Side-chain changes in a minibinder against a DUF866 protein

The target was a DUF866-domain-containing protein from Teratosphaeriaceae.

Target sequence: MLAIAITAELNGVTDLQPEDTEQTPFYYTFKVQCTSCREVHPNWVSVSRFETNEQSGSRGDANFVWRCKNCKREHSANITDIPKAYPQQSPAKAKNILTLDCRGLEFVEFKADGAWKARGVESGTKFADIDLTEGEWFDYDEKAGEEVSIKDVKWEIRRA

Starting binder sequence: QQHQYSKEQIEEIRRQMKIPAKKLLRRLKRAKERGFSEKVQERLLRKFRAQLKEYYEFKRKHQ

Folding the sequences together gives this model.
């Protein structure tokens, strides 16, 4: 099984997580590699927890079904659980926030496209539509009267 | 504005849009610390929110 792990400096916010519901799914964006021929697909691919795609040969459904253009074999991946929230902590530690069961493929790079949410640590102020693609974000917590931020965001794909 | 931006142009425009948002944030924090009227603080907050929205919309559009 593979996991996406985050490490980030959270200032004034906690419980950083994807906005990921059935009505508005989060699309997890990856670079994919075939484990048979070791070719990395040149284009980013997207995986949703709520997509159901038919596999050939009566193998049932998966969240992601992909055919390697080099070896022609069909591969699949499933997101195995709901995404986890990342807490404010000192020092910042890596935490797995998403796990995937990959068969015949590996994800080798993650891009944090899409909308994220967090909340003010003590204020409870809700922050939505957070963009993490540049590894930073800032805003103002009106209840706390303080600047809040997310900094030094690092993504890692690792075995879980 | 140009139909297509280079990666370097996008990065520079993004940096330039961040500057006024940060300036408004500093003004808002100072206004709160110094006890400026609620009307002044609300006006600064609205300007900050508008600028921050433009910054993040540009950032999302040109990733």
């Amino acid at each position: 099984m593979l996991a996406i792990a985050i490490t980030a400096e959270l200032n004034g916010v906690t419980d950083l997580q994807p906005e990921d519901t059935e009505q508005t799914p989060f699309y997890y964006t990856f670079k994919v590699q075939c484990t048979s021929c070791r070719e990395v697909h040149p284009n980013w691919v997207s995986v949703s927890r709520f997509e159901t795609n038919e596999q050939s040969g009566s193998r049932g459904d998966a969240n992601f079904v992909w055919r390697c253009k080099n070896c022609k074999r069909e591969h699949s991946a499933n997101i195995t659980d709901i995404p986890k929230a990342y807490p404010q902590q000192s020092p910042a530690k890596a935490k797995n926030i998403l796990t995937l069961d990959c068969r015949g493929l590996e994800f080798v790079e993650f891009k944090a496209d899409g909308a994220w949410k967090a909340r003010g640590v003590e204020s409870g102020t809700k922050f939505a539509d957070i963009d993490l693609t540049e590894g930073e974000w800032f805003d103002y917590d009106e209840k706390a009267g303080e600047e809040v931020s997310i900094k030094d965001v690092k993504w890692e794909i690792r075995r879980a | 504005q140009q139909h297509q931006y280079s990666k370097e142009q996008i990065e520079e425009i993004r940096r330039q849009m961040k500057i006024p948002a940060k300036k408004l944030l500093r003004r808002l924090k100072r206004a709160k610390e110094r006890g400026f009227s609620e009307k002044v603080q609300e006006r600064l907050l609205r300007k900050f929110r508008a600028q921050l929205k433009e910054y993040y919309e540009f950032k999302r559009k040109h990733q």

All structures and binding effects described here were predicted by computation, and none was measured in a laboratory.

Trial 1 made the mutation K22W in the binder's first helix, and it scored far below the starting design, which served as the first reference. K22 had rested against target F138 and formed a salt bridge with target E147. Tryptophan offers a broad ring but no charge, so the missing bridge, the added bulk or both may have been responsible. The variant could not be placed reliably on the target.

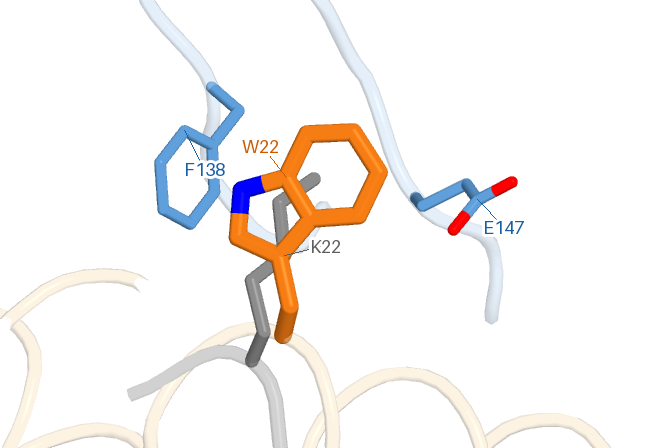
Binder K22W beside target F138 and E147, with the old side chain in gray, the new one in orange and target residues in blue. The close-ups each come from a single predicted structure, whose polar contacts are dashed; the text goes by what most predictions agree on, which may be fewer bonds.

Trial 2, R14K, earlier in the same helix, gave a predicted gain. Arginine and lysine both lay against target E134 and formed a salt bridge with it, and the only new contact brought binder E11 near the like charge of that glutamate. These contacts did not explain the improvement. R14K was carried forward in the new reference.

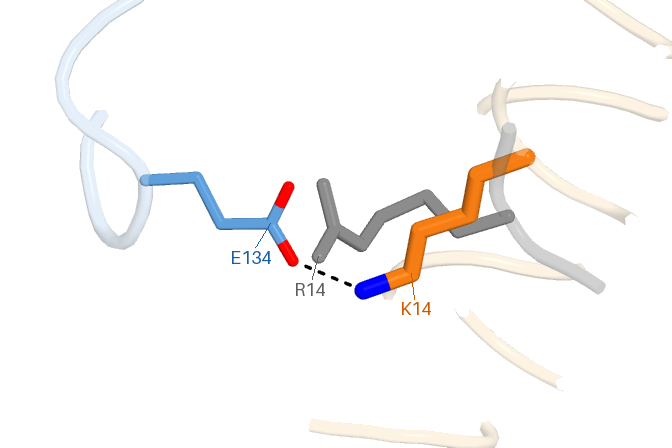
Binder R14K beside target E134.

In trial 3, K22D was strongly disfavored by the calculation. A short, negative side chain replaced the lysine that had reached across target F138 to E147, and no dependable binding arrangement emerged. Aspartate would be expected to repel that glutamate while offering little hydrocarbon to the aromatic ring.

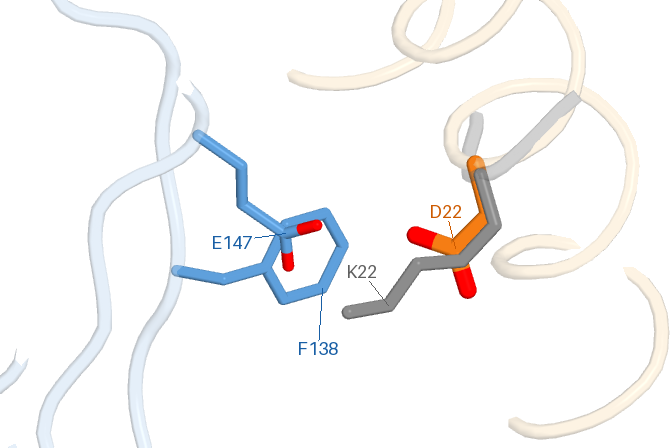
Binder K22D laid onto the earlier design's pose, with target F138 and E147.

Trial 4 introduced A21I in the first helix, and the modelled interface improved greatly. Both residues touched target F138, but the larger, branched isoleucine probably covered the ring more fully. Farther along the helix, binder K29 gained contact with target E146 and binder K32 a hydrogen bond to the backbone of target K143, although binder E33 also came near the like charge of E146. The reference now carried R14K+A21I.

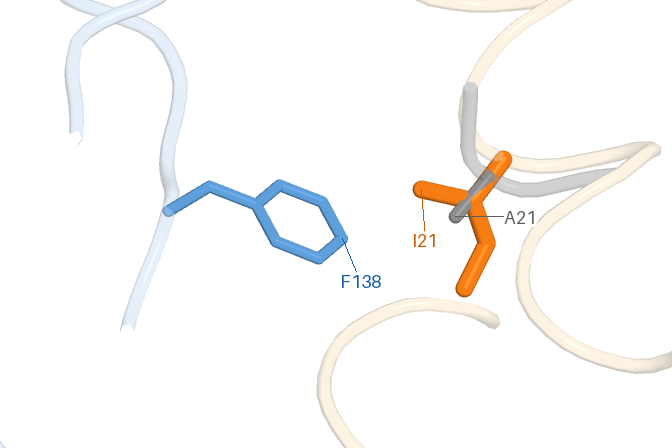
Binder A21I against target F138.

Trial 5, K32D, scored below this reference. Near the end of the first helix, K32 had hydrogen-bonded to the backbone of target E142 and K143 and leaned on G145. Aspartate only grazed target Y140, A144 and G145, and binder K29 lost its packing against target E146. A likely reason is that lysine can donate hydrogen bonds to backbone carbonyls, whereas a short carboxylate cannot.

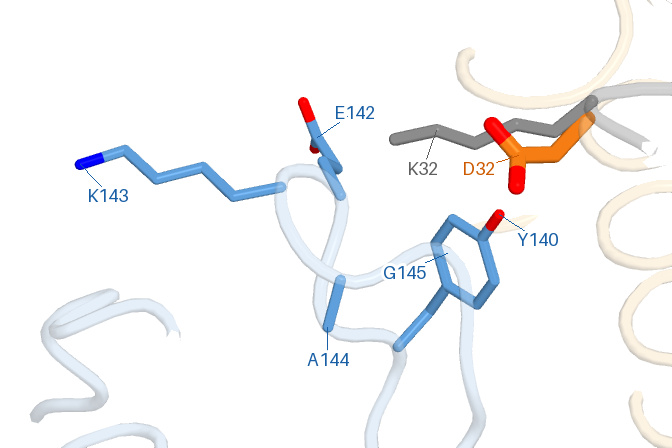
Binder K32D with target Y140 and E142 through G145.

In trial 6, K22Q brought a predicted loss. Glutamine made only glancing contact with target F138 and E147, without the lysine's salt bridge, and binder K18 and L25 also lost their packing against F138. The loss was milder than with tryptophan or aspartate, suggesting that a flexible, neutral chain was less disruptive but could not replace the positive charge.

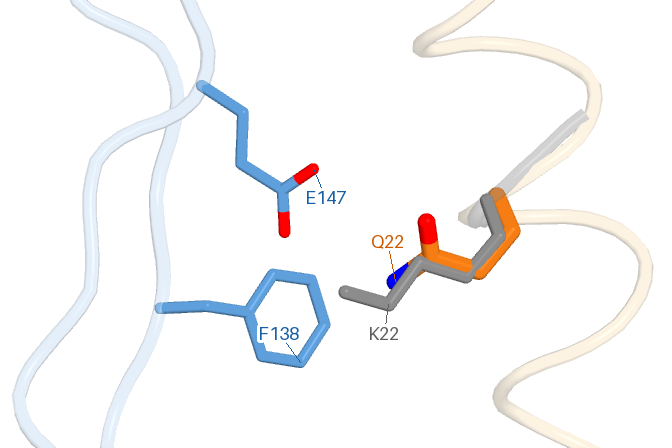
Binder K22Q near target F138 and E147.

Trial 7 placed L45R in the binder's second helix and was predicted to destabilize the complex. Leucine had sat against target Y140 and E142. Arginine kept the contact with Y140 and formed a salt bridge with target E147, but the binder shifted: its K22 traded E147 for target E136, its K14 lost the bridge to target E134, and its L25 left Y140. The new charge pair apparently did not repay the rearrangement.

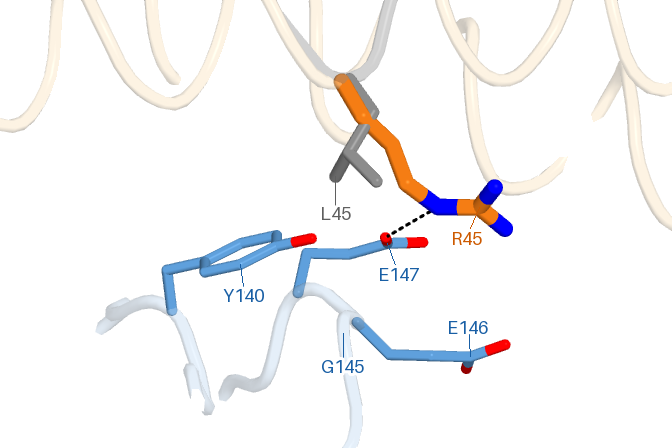
Binder L45R with target Y140, G145, E146 and E147, the old binder laid onto the new pose.

With L25H in trial 8, the modelled interface deteriorated sharply. From the first helix, L25 had touched target F138, Y140 and E147 at once. The variant had no trustworthy placement, plausibly because a flat, polar histidine fitted poorly where leucine had covered two aromatic residues.

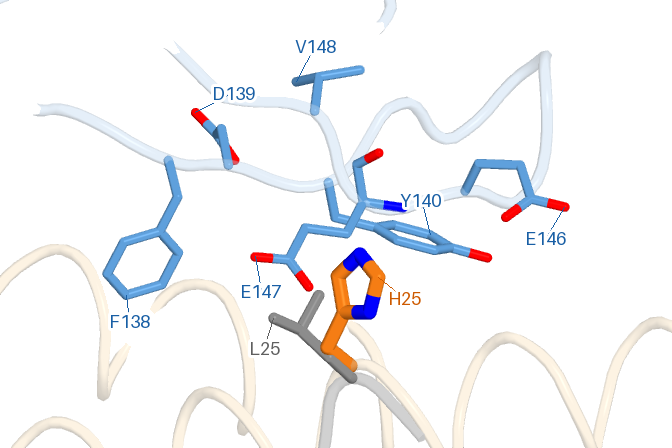
Binder L25H laid onto the earlier design's pose, with target residues including F138, Y140 and E147.

Trial 9, L45A, produced a large predicted loss. Alanine kept no consistent contact where leucine had met target Y140 and E142. The binder again shifted, losing the bridges from its K14 and K22 to target E134 and E147. Since both a longer and a shorter replacement moved the binder, leucine here probably helped to set its orientation.

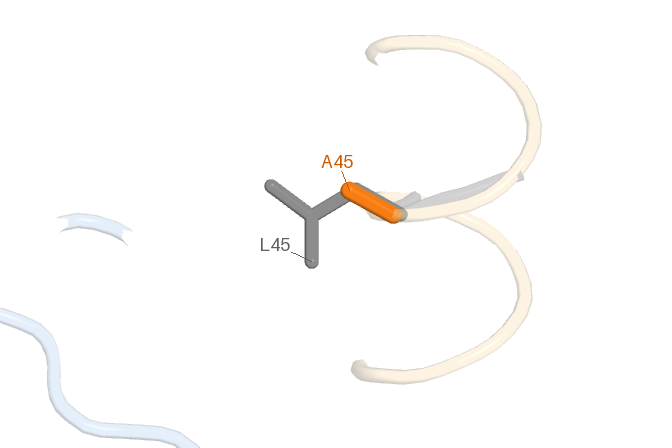
Binder L45A, the old binder laid onto the new pose, with no target residue close enough to draw.

Trial 10 made R60N, late in the second helix, and scored far below the reference. Arginine had only brushed target D129 and D131, and asparagine made no lasting contact. Elsewhere, binder K29 lost its packing on target E146. Weaker long-range attraction to the acidic loop may have contributed, but such light contacts did not account for the size of the loss.

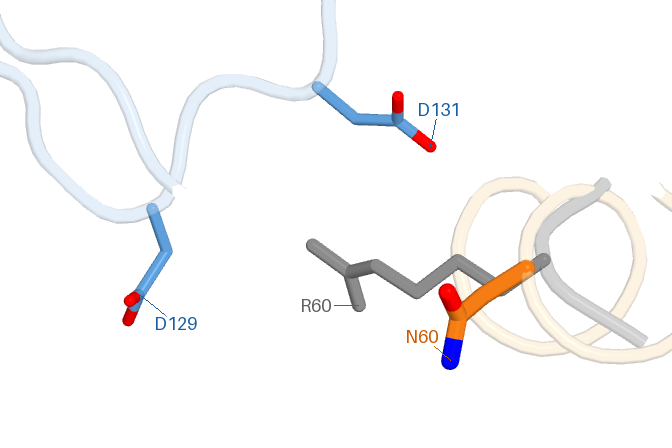
Binder R60N near target D129 and D131.

The calculation strongly disfavored L28F in trial 11. This first-helix position touched target Y140 with either side chain, yet binder L25 lost contact with target F138, and binder K29 lost both its packing and its salt bridge with target E146. The larger, rigid ring may have kept its own contact at the expense of its neighbors' fit.

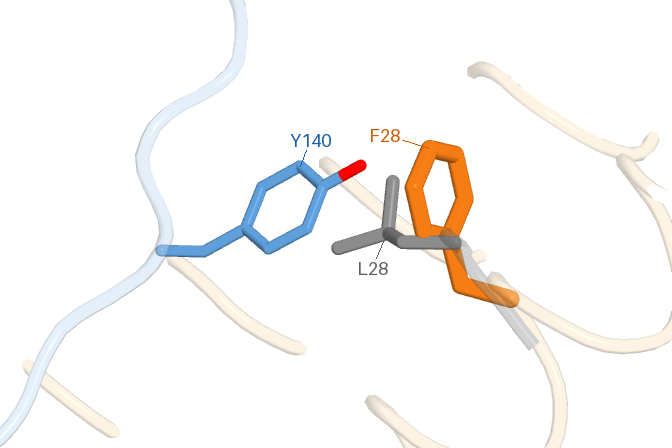
Binder L28F against target Y140.

Trial 12, Y55A, was predicted to destabilize the complex severely. The tyrosine had reached target F138 from the second helix, and with only a methyl group left there the binder found no reliable position. Its ring probably completed the enclosure of F138 begun by binder I21, L25 and L52.

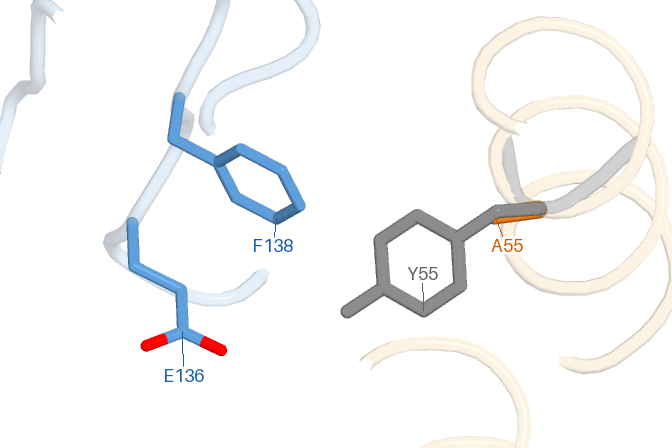
Binder Y55A laid onto the earlier design's pose, with target E136 and F138.

A large predicted loss followed R49E in trial 13. In the middle of the second helix, R49 had formed salt bridges with target D139 and E142 and a hydrogen bond to the backbone of Y140. Glutamate could supply none of these and would put a negative charge beside two others, which likely explains why the model settled on no convincing complex.

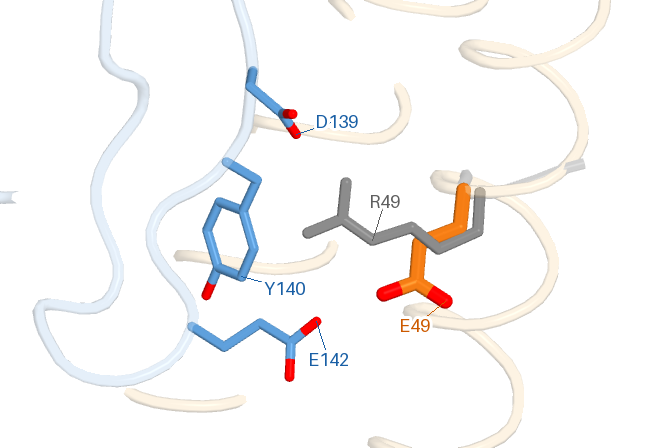
Binder R49E laid onto the earlier design's pose, with target D139, Y140 and E142.

Trial 14, L52K, one helical turn farther along, scored far below the reference. Leucine had nestled against target F138 and D139. Lysine instead formed a hydrogen bond to the F138 backbone and a salt bridge with D139, while binder L45 lost its packing on target Y140 and binder R49 its hydrogen bond to that residue. Even on this acidic surface, a new charge pair seemed a poor exchange for nonpolar packing.

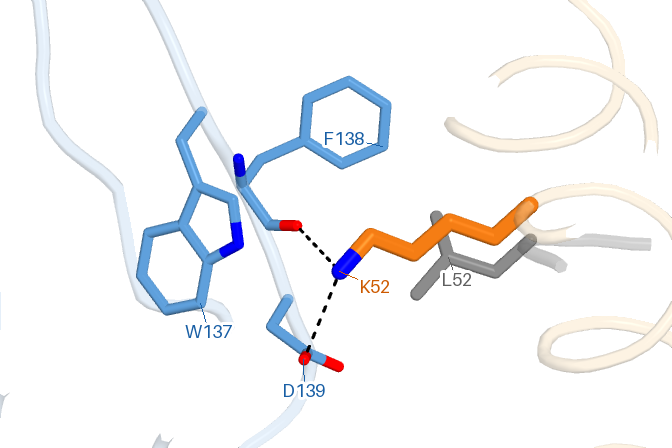
Binder L52K with target W137, F138 and D139.

In trial 15, L25T was heavily disfavored. Threonine is shorter and more polar than the leucine that had spanned target F138, Y140 and E147, and it is less suited to a helix. As with histidine, the binder's placement was uncertain, suggesting that this position needed both reach and a nonpolar surface.

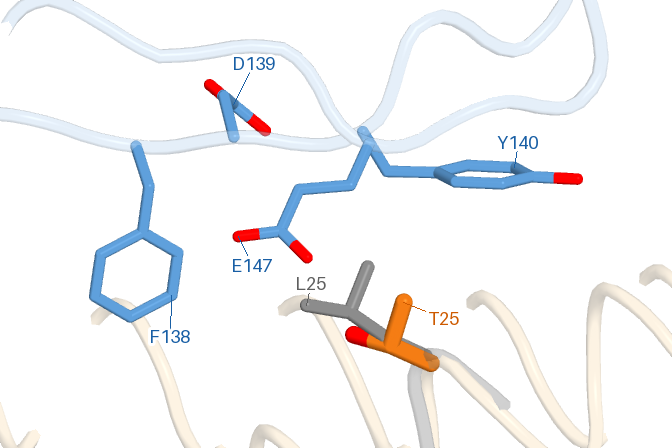
Binder L25T laid onto the earlier design's pose, with target F138, D139, Y140 and E147.

Trial 16 introduced L52Q, and the modelled interface deteriorated greatly. Glutamine hydrogen-bonded to target D139 but gave up leucine's packing against F138 and D139, and binder K29 lost its hold on target E146. Two polar replacements had now made new bonds here and scored far lower, pointing to hydrophobic contact as the job of L52.

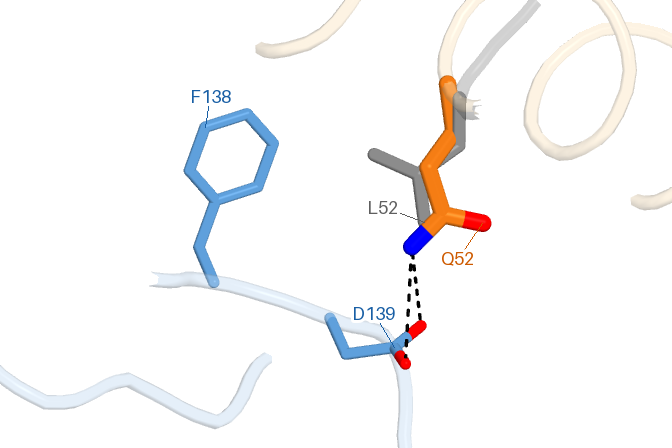
Binder L52Q beside target F138 and D139.

Trial 17 repeated K22D, this time with I21 present, and gave a large predicted loss. The complex could now be modelled, but aspartate kept neither of the lysine's contacts with target F138 and E147, and binder L25 and K29 lost packing against target F138 and E146, respectively. The neighboring isoleucine evidently did not compensate for a shortened, oppositely charged side chain.

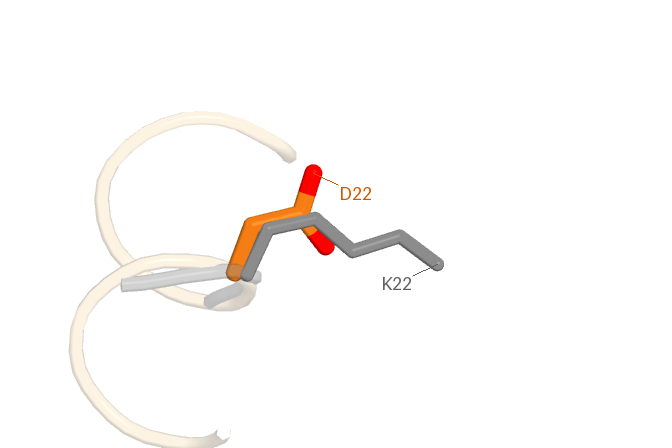
Binder K22D, the old binder laid onto the new pose, with no target residue near enough to draw.

The best design overall carried R14K+A21I. It scored far above the start, and its interface was predicted with confidence.

Final binder sequence: QQHQYSKEQIEEIKRQMKIPIKKLLRRLKRAKERGFSEKVQERLLRKFRAQLKEYYEFKRKHQ

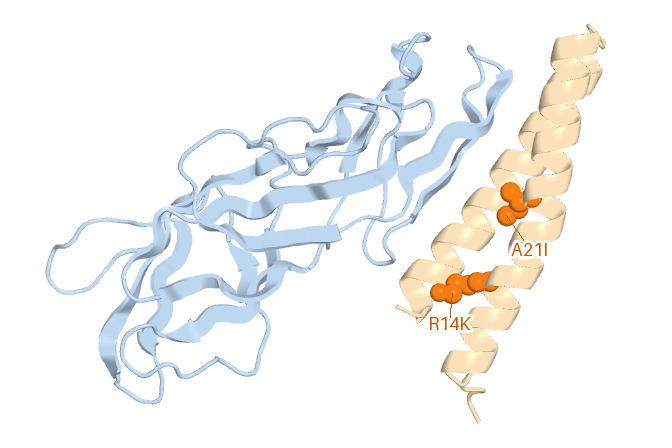
The whole final complex, with the target in pale blue, the binder in pale orange and the side chains of binder K14 and I21 as orange spheres.

The predictions favored a binder whose two helices covered the target strand bearing F138 and Y140 with well-fitted hydrophobic side chains. Binder I21, L25, L52 and Y55 surrounded F138, while L25, L28, L45 and the untested F48 met Y140. Isoleucine was much preferred to alanine at position 21, tyrosine to alanine at 55, and leucine to every replacement tried at 25, 28, 45 and 52.

Around that core, the predictions favored long, positive binder side chains: K22 for target E147, R49 for target D139 and E142, K32 for the target's loop backbone, lysine over arginine at 14 for target E134 and, for less clear reasons, R60 near target D129 and D131. The changes to avoid, by these calculations, were removing or reversing the charge at 22, 32, 49 or 60, trimming the core to alanine, enlarging L28 to an aromatic ring, and putting polar residues in the core, even where they formed a new hydrogen bond or salt bridge.